The binder covers a patch of nuclear transport factor 2 formed mainly by the face of a helix, where hydrophobic side chains lie among charged ones, together with neighbouring strand and loop residues.

Target sequence: MPGPDQSGPIAQEFLKFYYESLEGDRQNLAPLYRPESKLTYEGETLEGEELLKKIAGMPQVKRELVSVMSQSYENETAIMIMMHGHLLADDTHRMNFIHVFNLRRDAGGNYFVNNEMFQLVYNA

Starting binder, a 69-residue minibinder: MTEKERKPMKGEKPRIRFLIAQLKAPGKKPLTPEQEKQLIEIGEETFAKTKSPKEVDRKIKELFAKFQQ

The predicted pose of the binder on its target:
């Protein structure tokens, strides 16, 4: 029977989609969000239009995924994702960041971002 | 060649892979690598012809259901 390992492949493909869209056409990300979605970005919690504006306004920089952990819960209807990555602010400076997602299934069975948290880590 | 006539659609292929990953939820019959390839191909072909993510999703779900019997 399936178990928590189903979250791993879903999380991997979600992150590929998320970060490729962030690097490319950020409009592709808008359908991932609902009116109830919340983003806490460096201590500021945003939703609705302000959330979408924050996503659209993120720096256009290269990002690298370093490690990913995920866990399914609520009877396989929710996935928690925690990832650590590098943000390349310019050609020679690398900053660490932590990015967390809570994905939940909607009525159609599709995952959407219910909660999202992002924080730069300054002390490497 | 024909795939090069349209510029690569960044985000649509990852979106297709994300959709397929979601369809493989617990309780579903596992896909073979060839079946996964076919789902990706029908999705990309459908997007090239229709430019419609809705139609892409419909075609992928239809083929996935056939693989499930």
């Amino acid at each position: 029977m399936p178990g928590p390992d189903q979250s791993g492949p879903i999380a991997q493909e979600f992150l590929k989609f998320y970060y490729e869209s962030l690097e490319g056409d950020r409009q592709n990300l808008a359908p991932l969000y609902r009116p109830e979605s919340k983003l806490t970005y460096e201590g500021e919690t945003l939703e609705g239009e302000e959330l979408l504006k924050k996503i659209a306004g993120m720096p256009q920089v290269k990002r690298e995924l370093v490690s990913v952990m995920s866990q399914s819960y609520e009877n396989e209807t929710a996935i928690m994702i925690m990832m650590h990555g590098h943000l390349l602010a310019d050609d020679t400076h690398r900053m660490n960041f932590i990015h967390v997602f809570n994905l939940r299934r909607d009525a159609g069975g599709n995952y959407f971002v219910n909660n999202e948290m992002f924080q730069l880590v300054y002390n490497a | 060649m024909t795939e090069k006539e349209r510029k690569p659609m960044k985000g649509e292929k990852p979106r297709i892979r994300f959709l397929i990953a979601q369809l493989k939820a617990p309780g579903k019959k596992p896909l073979t690598p060839e079946q996964e390839k076919q789902l990706i191909e029908i999705g990309e072909e459908t997007f090239a012809k229709t430019k419609s993510p809705k139609e892409v999703d419909r075609k992928i779900k239809e083929l996935f259901a056939k693989f499930q019997q």

Every structure and binding outcome here comes from computed models of the complex, not from measurement.

At the start, the binder engages through helix 1. Its F18 lies against target I10, E13, F14 and F17, and its A21 against I10 and E13. Binder P14 meets target F17 and E20, R15 rests on F17, and R17 forms a salt bridge with E13. Further along, binder Q22 hydrogen-bonds to target R105 and Y111, while P26 touches target P2, Q6 and E76. Each step makes one or two replacements in the parent sequence, meaning the best design so far, and is judged against it.

Step 1. Would you expect A21->D with K61->G to help this binder engage the target?

Result: No, the pair is predicted to hinder engagement severely. Binder A21 fits against target I10 and E13, while K61 in helix 3 only grazes target N110. The variant cannot be placed reliably on the target. An aspartate beside E13 may be repelled, and glycine may weaken helix 3, but the two effects cannot be separated.

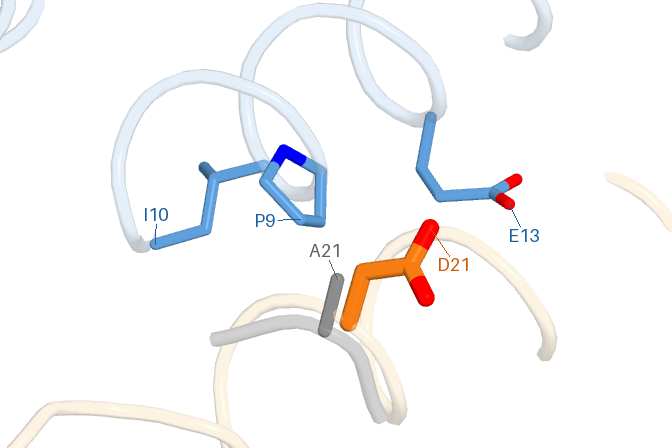
A21->D is shown beside target P9, I10 and E13, with the old side chain gray, the new one orange and target residues blue. Throughout, dashed lines are the polar contacts of just the one model drawn; a bond that most other predictions lack is treated as absent in the text.

Step 2. Would you expect P14->K to destabilise the binder–target complex?

Result: Yes, the complex is likely destabilised. Binder P14 lies against target F17 and E20, and with lysine there the model finds no convincing bound arrangement. A positive charge near E20 looks reasonable, so the contacts do not explain the loss.

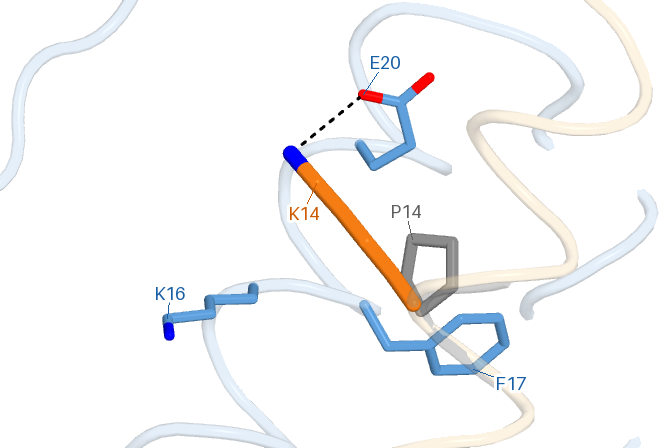
P14->K is shown with target K16, F17 and E20.

Step 3. Does P26->Q sacrifice binding strength?

Result: No, predicted strength improves greatly, and Q26 enters the parent sequence. Where proline touches target P2, Q6 and E76, glutamine instead lies against R105 and hydrogen-bonds to the backbone of G109. The backbone of binder Q22 gives up its hydrogen bond to R105. The trade probably pays because glutamine offers a flexible amide that can anchor this end of helix 1 to the target's strand region.

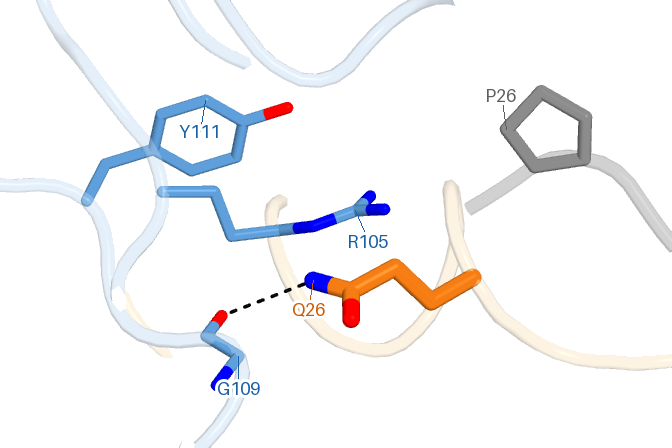
P26->Q appears alongside target R105, G109 and Y111.

Step 4. With Q26 in place, is P14->K a good idea or a bad idea for binding?

Result: A good idea, since predicted affinity rises, and K14 is carried forward. Lysine keeps proline's contacts with target F17 and E20 and also reaches K16. Its long chain may suit the aromatic surface, and its charge the nearby glutamate. The same replacement loses in step 2, so its value depends on context, perhaps because Q26 settles how the helix sits.

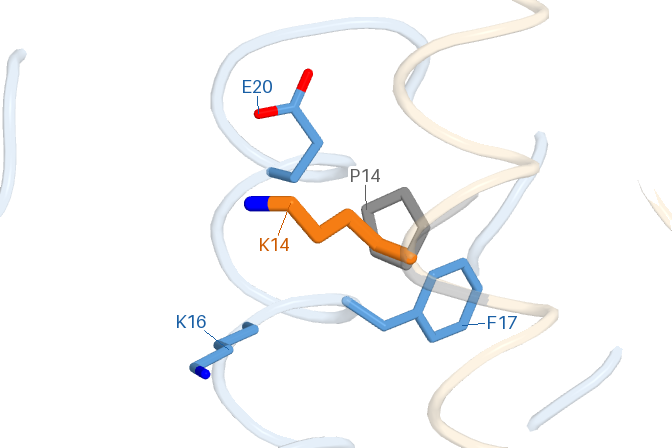
P14->K is drawn next to target K16, F17 and E20.

Step 5. Claim: the Q22->T variant is a better binder than the parent sequence. Agree or disagree?

Result: Disagree; predicted binding is about equal, and Q22 stays. Threonine still touches target Y111 but lacks glutamine's hydrogen bond to its backbone. Meanwhile binder F18 gains a contact with target L103, which may offset the loss.

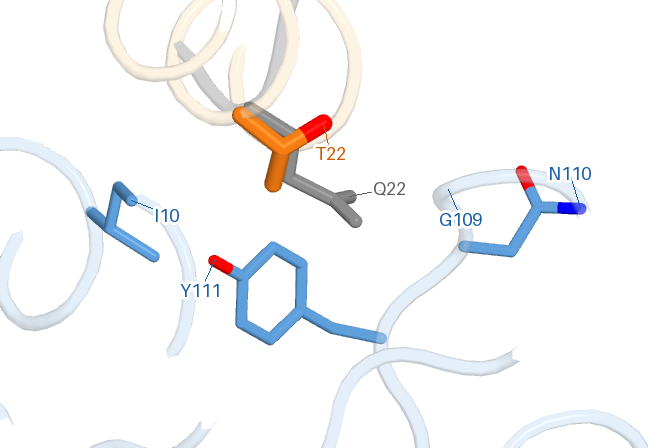
Q22->T is shown among target I10, G109, N110 and Y111.

Step 6. Would you expect R15->L to help this binder engage the target?

Result: No, it is expected to hinder engagement greatly. Both arginine and leucine rest on target F17. The variant even gains a salt bridge from binder K14 to target E20, and hydrogen bonds from binder D57 and K61 to target N110 and the G108 backbone, respectively. These contacts do not explain the drop, though arginine's flat, charged tip may suit the aromatic ring in a way leucine cannot.

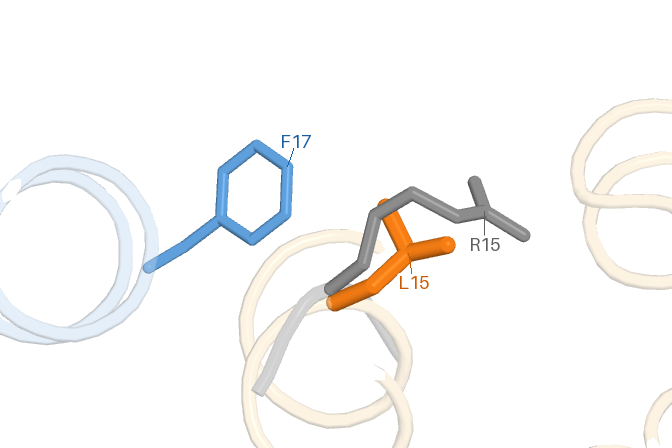
R15->L is shown next to target F17.

Step 7. Would you expect K14->R with F18->N to destabilise the complex?

Result: Yes, the complex is predicted to be far less stable, and no dependable binding geometry emerges. Arginine preserves the charge that binder K14 holds near target E20. Asparagine, however, puts a small polar group where a ring covers target I10, F14 and F17. That is the likelier culprit, although this step does not isolate it.

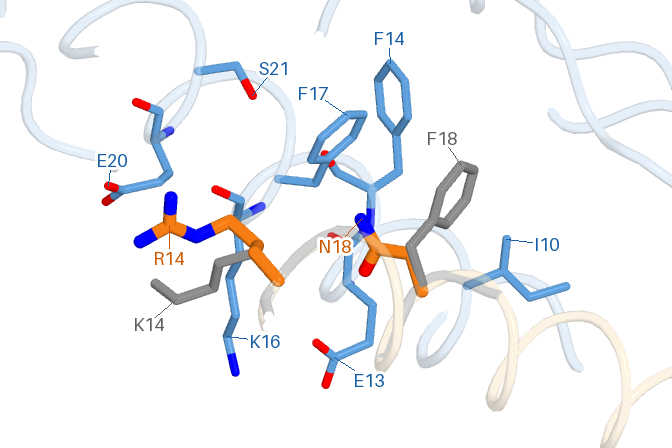
K14->R and F18->N appear with target I10, E13, F14, K16, F17 and E20.

Step 8. Does combining F18->R with Q22->L sacrifice binding strength?

Result: Yes, a great deal of predicted strength is sacrificed, and the binder's placement becomes uncertain. Arginine would bring a charge to the largely hydrophobic patch beneath binder F18, while leucine cannot make Q22's hydrogen bond to the target Y111 backbone. Either or both could be responsible.

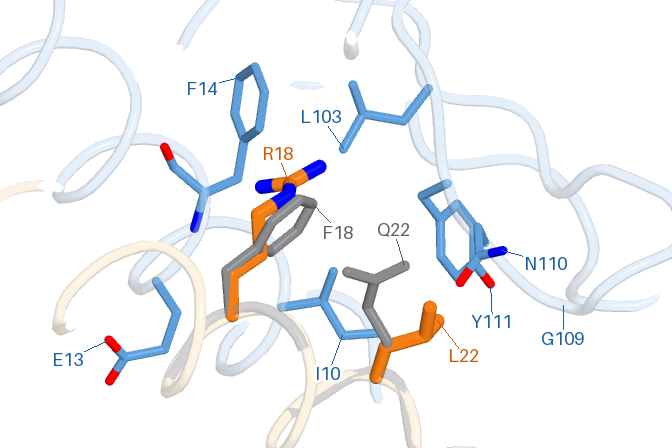
F18->R and Q22->L are drawn with target I10, E13, F14, L103 and Y111.

Step 9. How about F18->L alone: good idea or bad idea for binding?

Result: A bad idea; predicted binding drops sharply, with no trustworthy model of the bound state. Leucine is hydrophobic too, so that property alone seems insufficient. The patch around target I10, E13, F14 and F17 probably needs the breadth and flatness of an aromatic ring, which also fits steps 7 and 8.

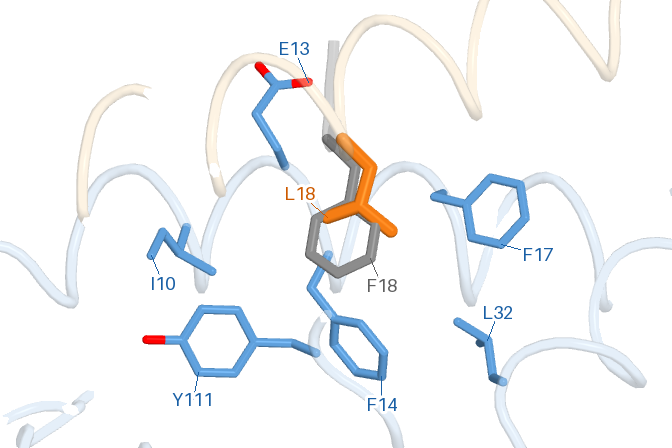
F18->L is shown amid target I10, E13, F14, F17, L32 and Y111.

Step 10. Claim: the variant with Q26->R and I40->R binds better than the parent sequence. Agree or disagree?

Result: Disagree; it is predicted to bind worse. Binder R26 still lies against target R105 and G109, but it loses the hydrogen bond to the G109 backbone and brings a positive charge close to that of R105. This plausibly explains the decline. Position 40 in helix 2 makes no lasting target contact with either side chain, but an effect on the binder's fold remains possible.

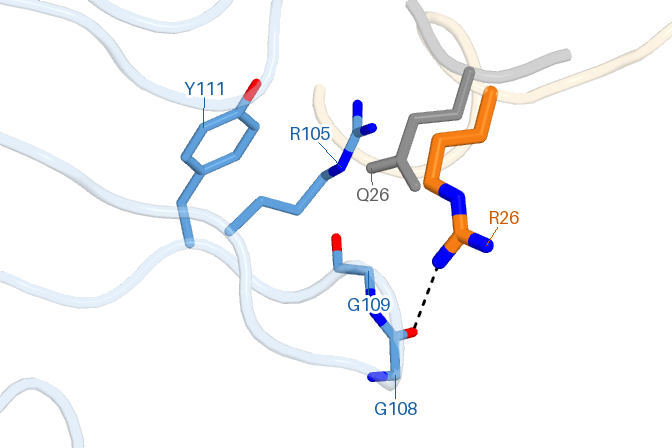
Q26->R appears beside target R105, G108, G109 and Y111.

Step 11. Would you expect K14->F with K61->L to help the binder engage?

Result: No, modelled engagement is much poorer, and the variant has no well-defined place on the target. In the parent sequence, K14 lies along target K16, F17 and E20, and K61 hydrogen-bonds to target N110. The replacements remove both a positive charge near E20 and a hydrogen-bond donor, and either loss might matter.

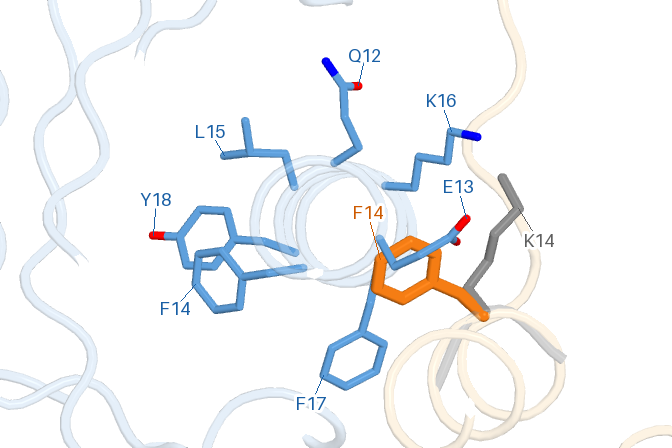
K14->F is shown with the target stretch from Q12 to Y18.

Step 12. Would you expect K10->Y to destabilise the complex?

Result: Yes, strong destabilisation is predicted. Binder K10, early in helix 1, forms a salt bridge with target E20, whereas the tyrosine variant yields no credible complex. A bulky neutral ring cannot supply that charge pairing, which suggests that this position needs a positive side chain.

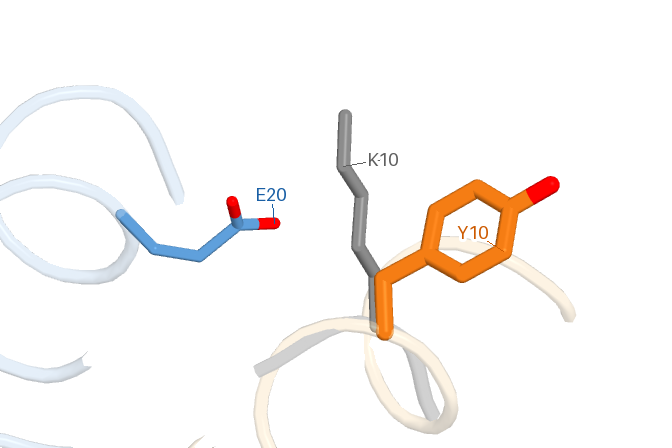
K10->Y is drawn beside target E20.

Step 13. Does R15->M together with A25->L sacrifice binding strength?

Result: Yes, computed strength falls steeply, and the model cannot settle on how the two proteins meet. Methionine removes the charge of binder R15 next to target F17, as leucine does in step 6. Binder A25 sits against target Q6 and I10, where leucine may be too large. Neither replacement is tested alone.

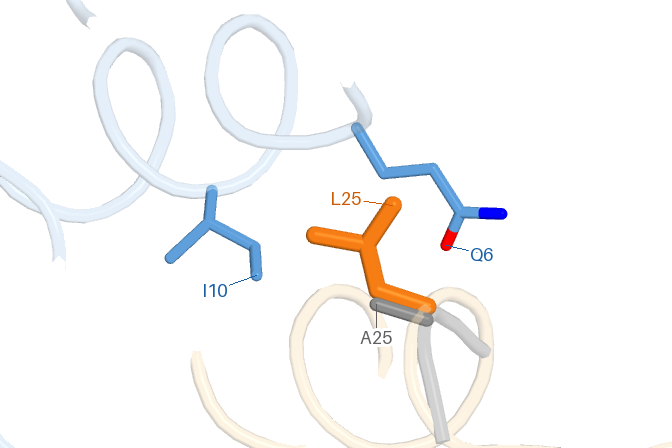
A25->L is shown with target Q6 and I10.

Step 14. Take P8->Q with K10->R: good idea or bad idea for binding?

Result: A good idea; predicted affinity rises, and both replacements join the parent sequence. Binder P8 has no consistent target contact, whereas Q8 just brushes target D25 and N28. R10 keeps lysine's packing and salt bridge with target E20. The gain could come from the new polar reach, from removing a proline from helix 1, or from arginine's broader charged group.

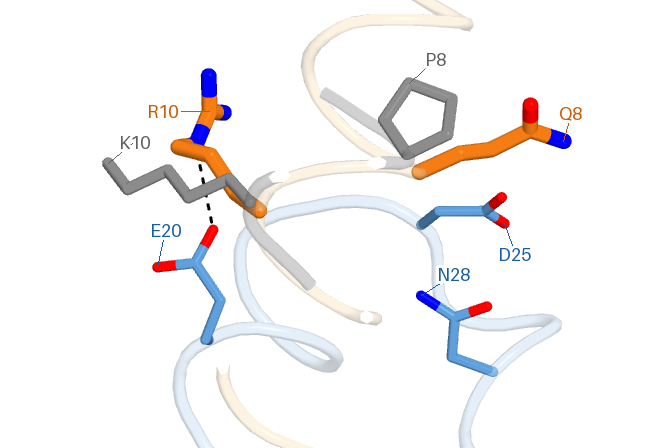
P8->Q and K10->R appear with target E20, D25 and N28.

Step 15. Claim: the G11->I variant is a better binder than the parent sequence. Agree or disagree?

Result: Agree, it is predicted to bind better, and I11 is kept. Glycine only skims target F17, E20 and N28, while isoleucine nestles against these as well as S21, G24 and D25, apparently filling vacant space. Binder Q8 now hydrogen-bonds to target D25 and N28. Some packing is lost, between binder R10 and target E20 and between binder F18 and target F17, but the gains seem to outweigh it.

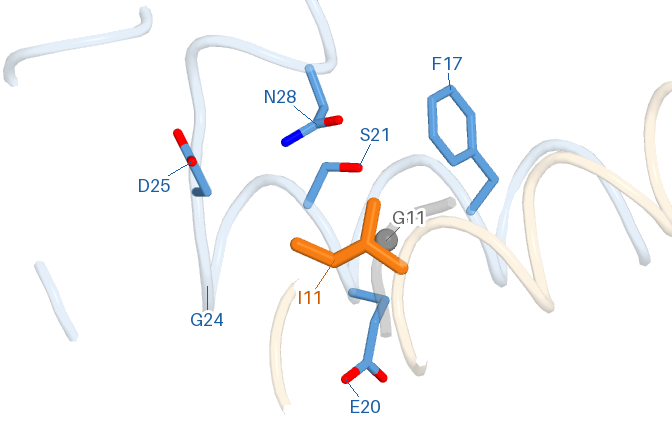
G11->I is shown among target F17, E20, S21, G24, D25 and N28.

Step 16. Would you expect K24->Q to help this binder engage the target?

Result: No, modelled engagement seems unaffected, and the parent sequence keeps K24. The lysine hardly reaches target Q6, and glutamine makes no persistent contact, although binder A25 picks up target I10. Position 24 probably lies too far toward the rim for this polar exchange to matter.

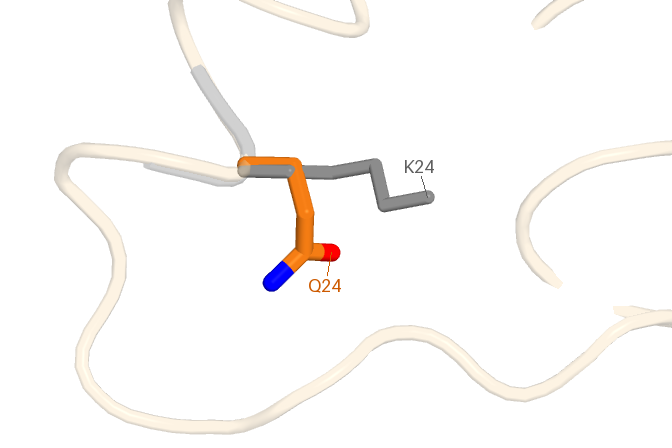
K24->Q is shown with no target residue close enough to draw.

Step 17. Would you expect R10->K with E62->A to destabilise the complex?

Result: No, predicted stability stays about the same, and neither replacement is adopted. Lysine preserves the salt bridge to target E20 and also lies against it, while position 62 in helix 3 has no regular target contact either way. Both positive residues appear to serve at binder position 10.

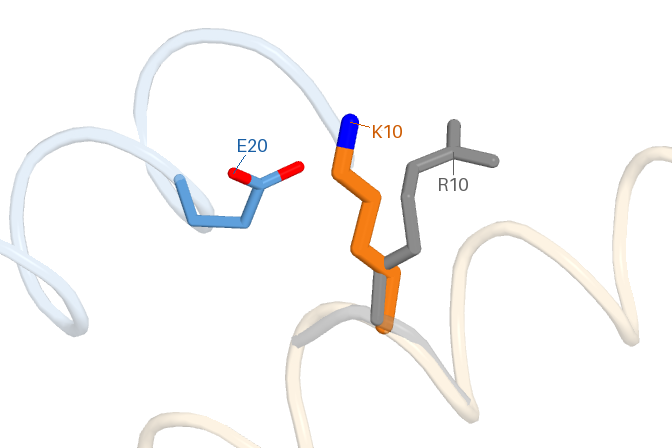
R10->K is drawn next to target E20.

Step 18. Does Q22->L on its own sacrifice binding strength?

Result: Yes, the predicted loss is large, and no reliable bound structure is found. Binder Q22 lies against target Y111 and hydrogen-bonds to its backbone. Threonine forgoes that bond without evident cost in step 5, on an earlier parent sequence, so the missing bond is unlikely to be the whole explanation. Leucine's branched, nonpolar bulk may fit poorly beside the target's backbone.

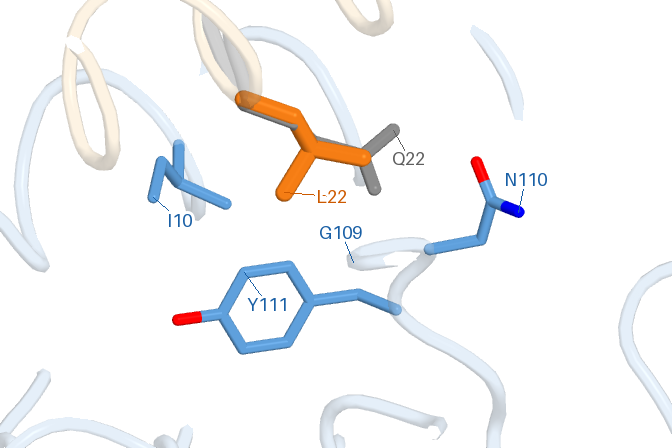
Q22->L appears alongside target I10, G109, N110 and Y111.

Step 19. Is K14->Q with A21->L a good idea or a bad idea for binding?

Result: A bad idea; predicted binding falls a long way, leaving the binder's position unresolved. In this parent sequence K14 has a salt bridge to target E20, which neutral glutamine cannot form. Leucine may also crowd target I10 and E13, where binder A21 fits. Their separate contributions are unknown.

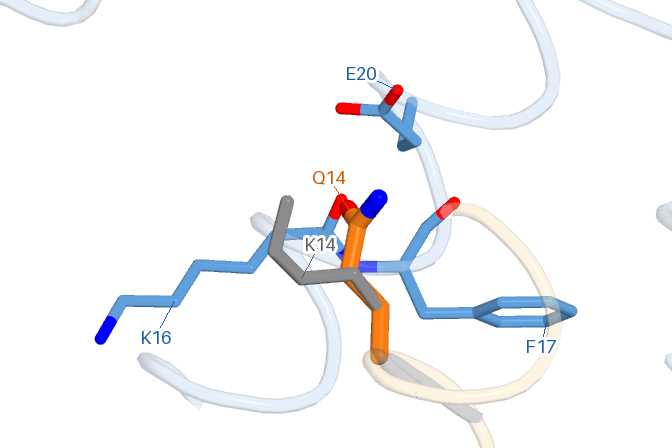
K14->Q is shown with target K16, F17 and E20.

The best design overall is the one from step 15, which carries P8->Q, K10->R, G11->I, P14->K and P26->Q. Its interface is modelled with confidence, and it is predicted to bind far better than the start.

Final sequence: MTEKERKQMRIEKKRIRFLIAQLKAQGKKPLTPEQEKQLIEIGEETFAKTKSPKEVDRKIKELFAKFQQ

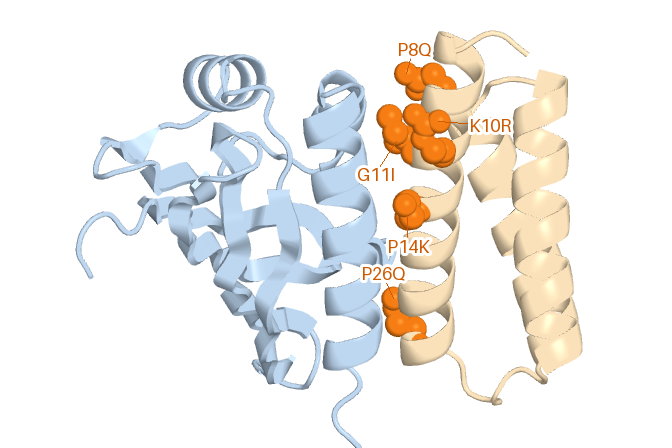
The whole final complex is shown with the target pale blue, the binder pale orange and the side chains that differ from the start as orange spheres.

The predictions favor a binder whose helix 1 carries the interface, with a supporting hydrogen bond from K61 in helix 3 to target N110. At the centre they favor aromatic F18 against target I10, E13 and F14, and R15 against target F17. Toward one end, they favor positive side chains near target E20, with lysine or arginine at binder position 10 and, once Q26 is present, lysine at 14. Beside these, isoleucine at 11 fills the space around target S21 and G24, and glutamine at 8 reaches D25 and N28. Toward the other end, they favor neutral polar side chains: glutamine or threonine at 22 against target Y111, and glutamine at 26 for the G109 backbone.

The predictions argue against leucine at binder positions 15, 18 or 22, and against tyrosine at 10. With less certainty, because the evidence comes from paired replacements, they also discourage enlarging the binder's alanines at 21 and 25, removing the charge at 14, or placing a positive charge at 26 beside target R105.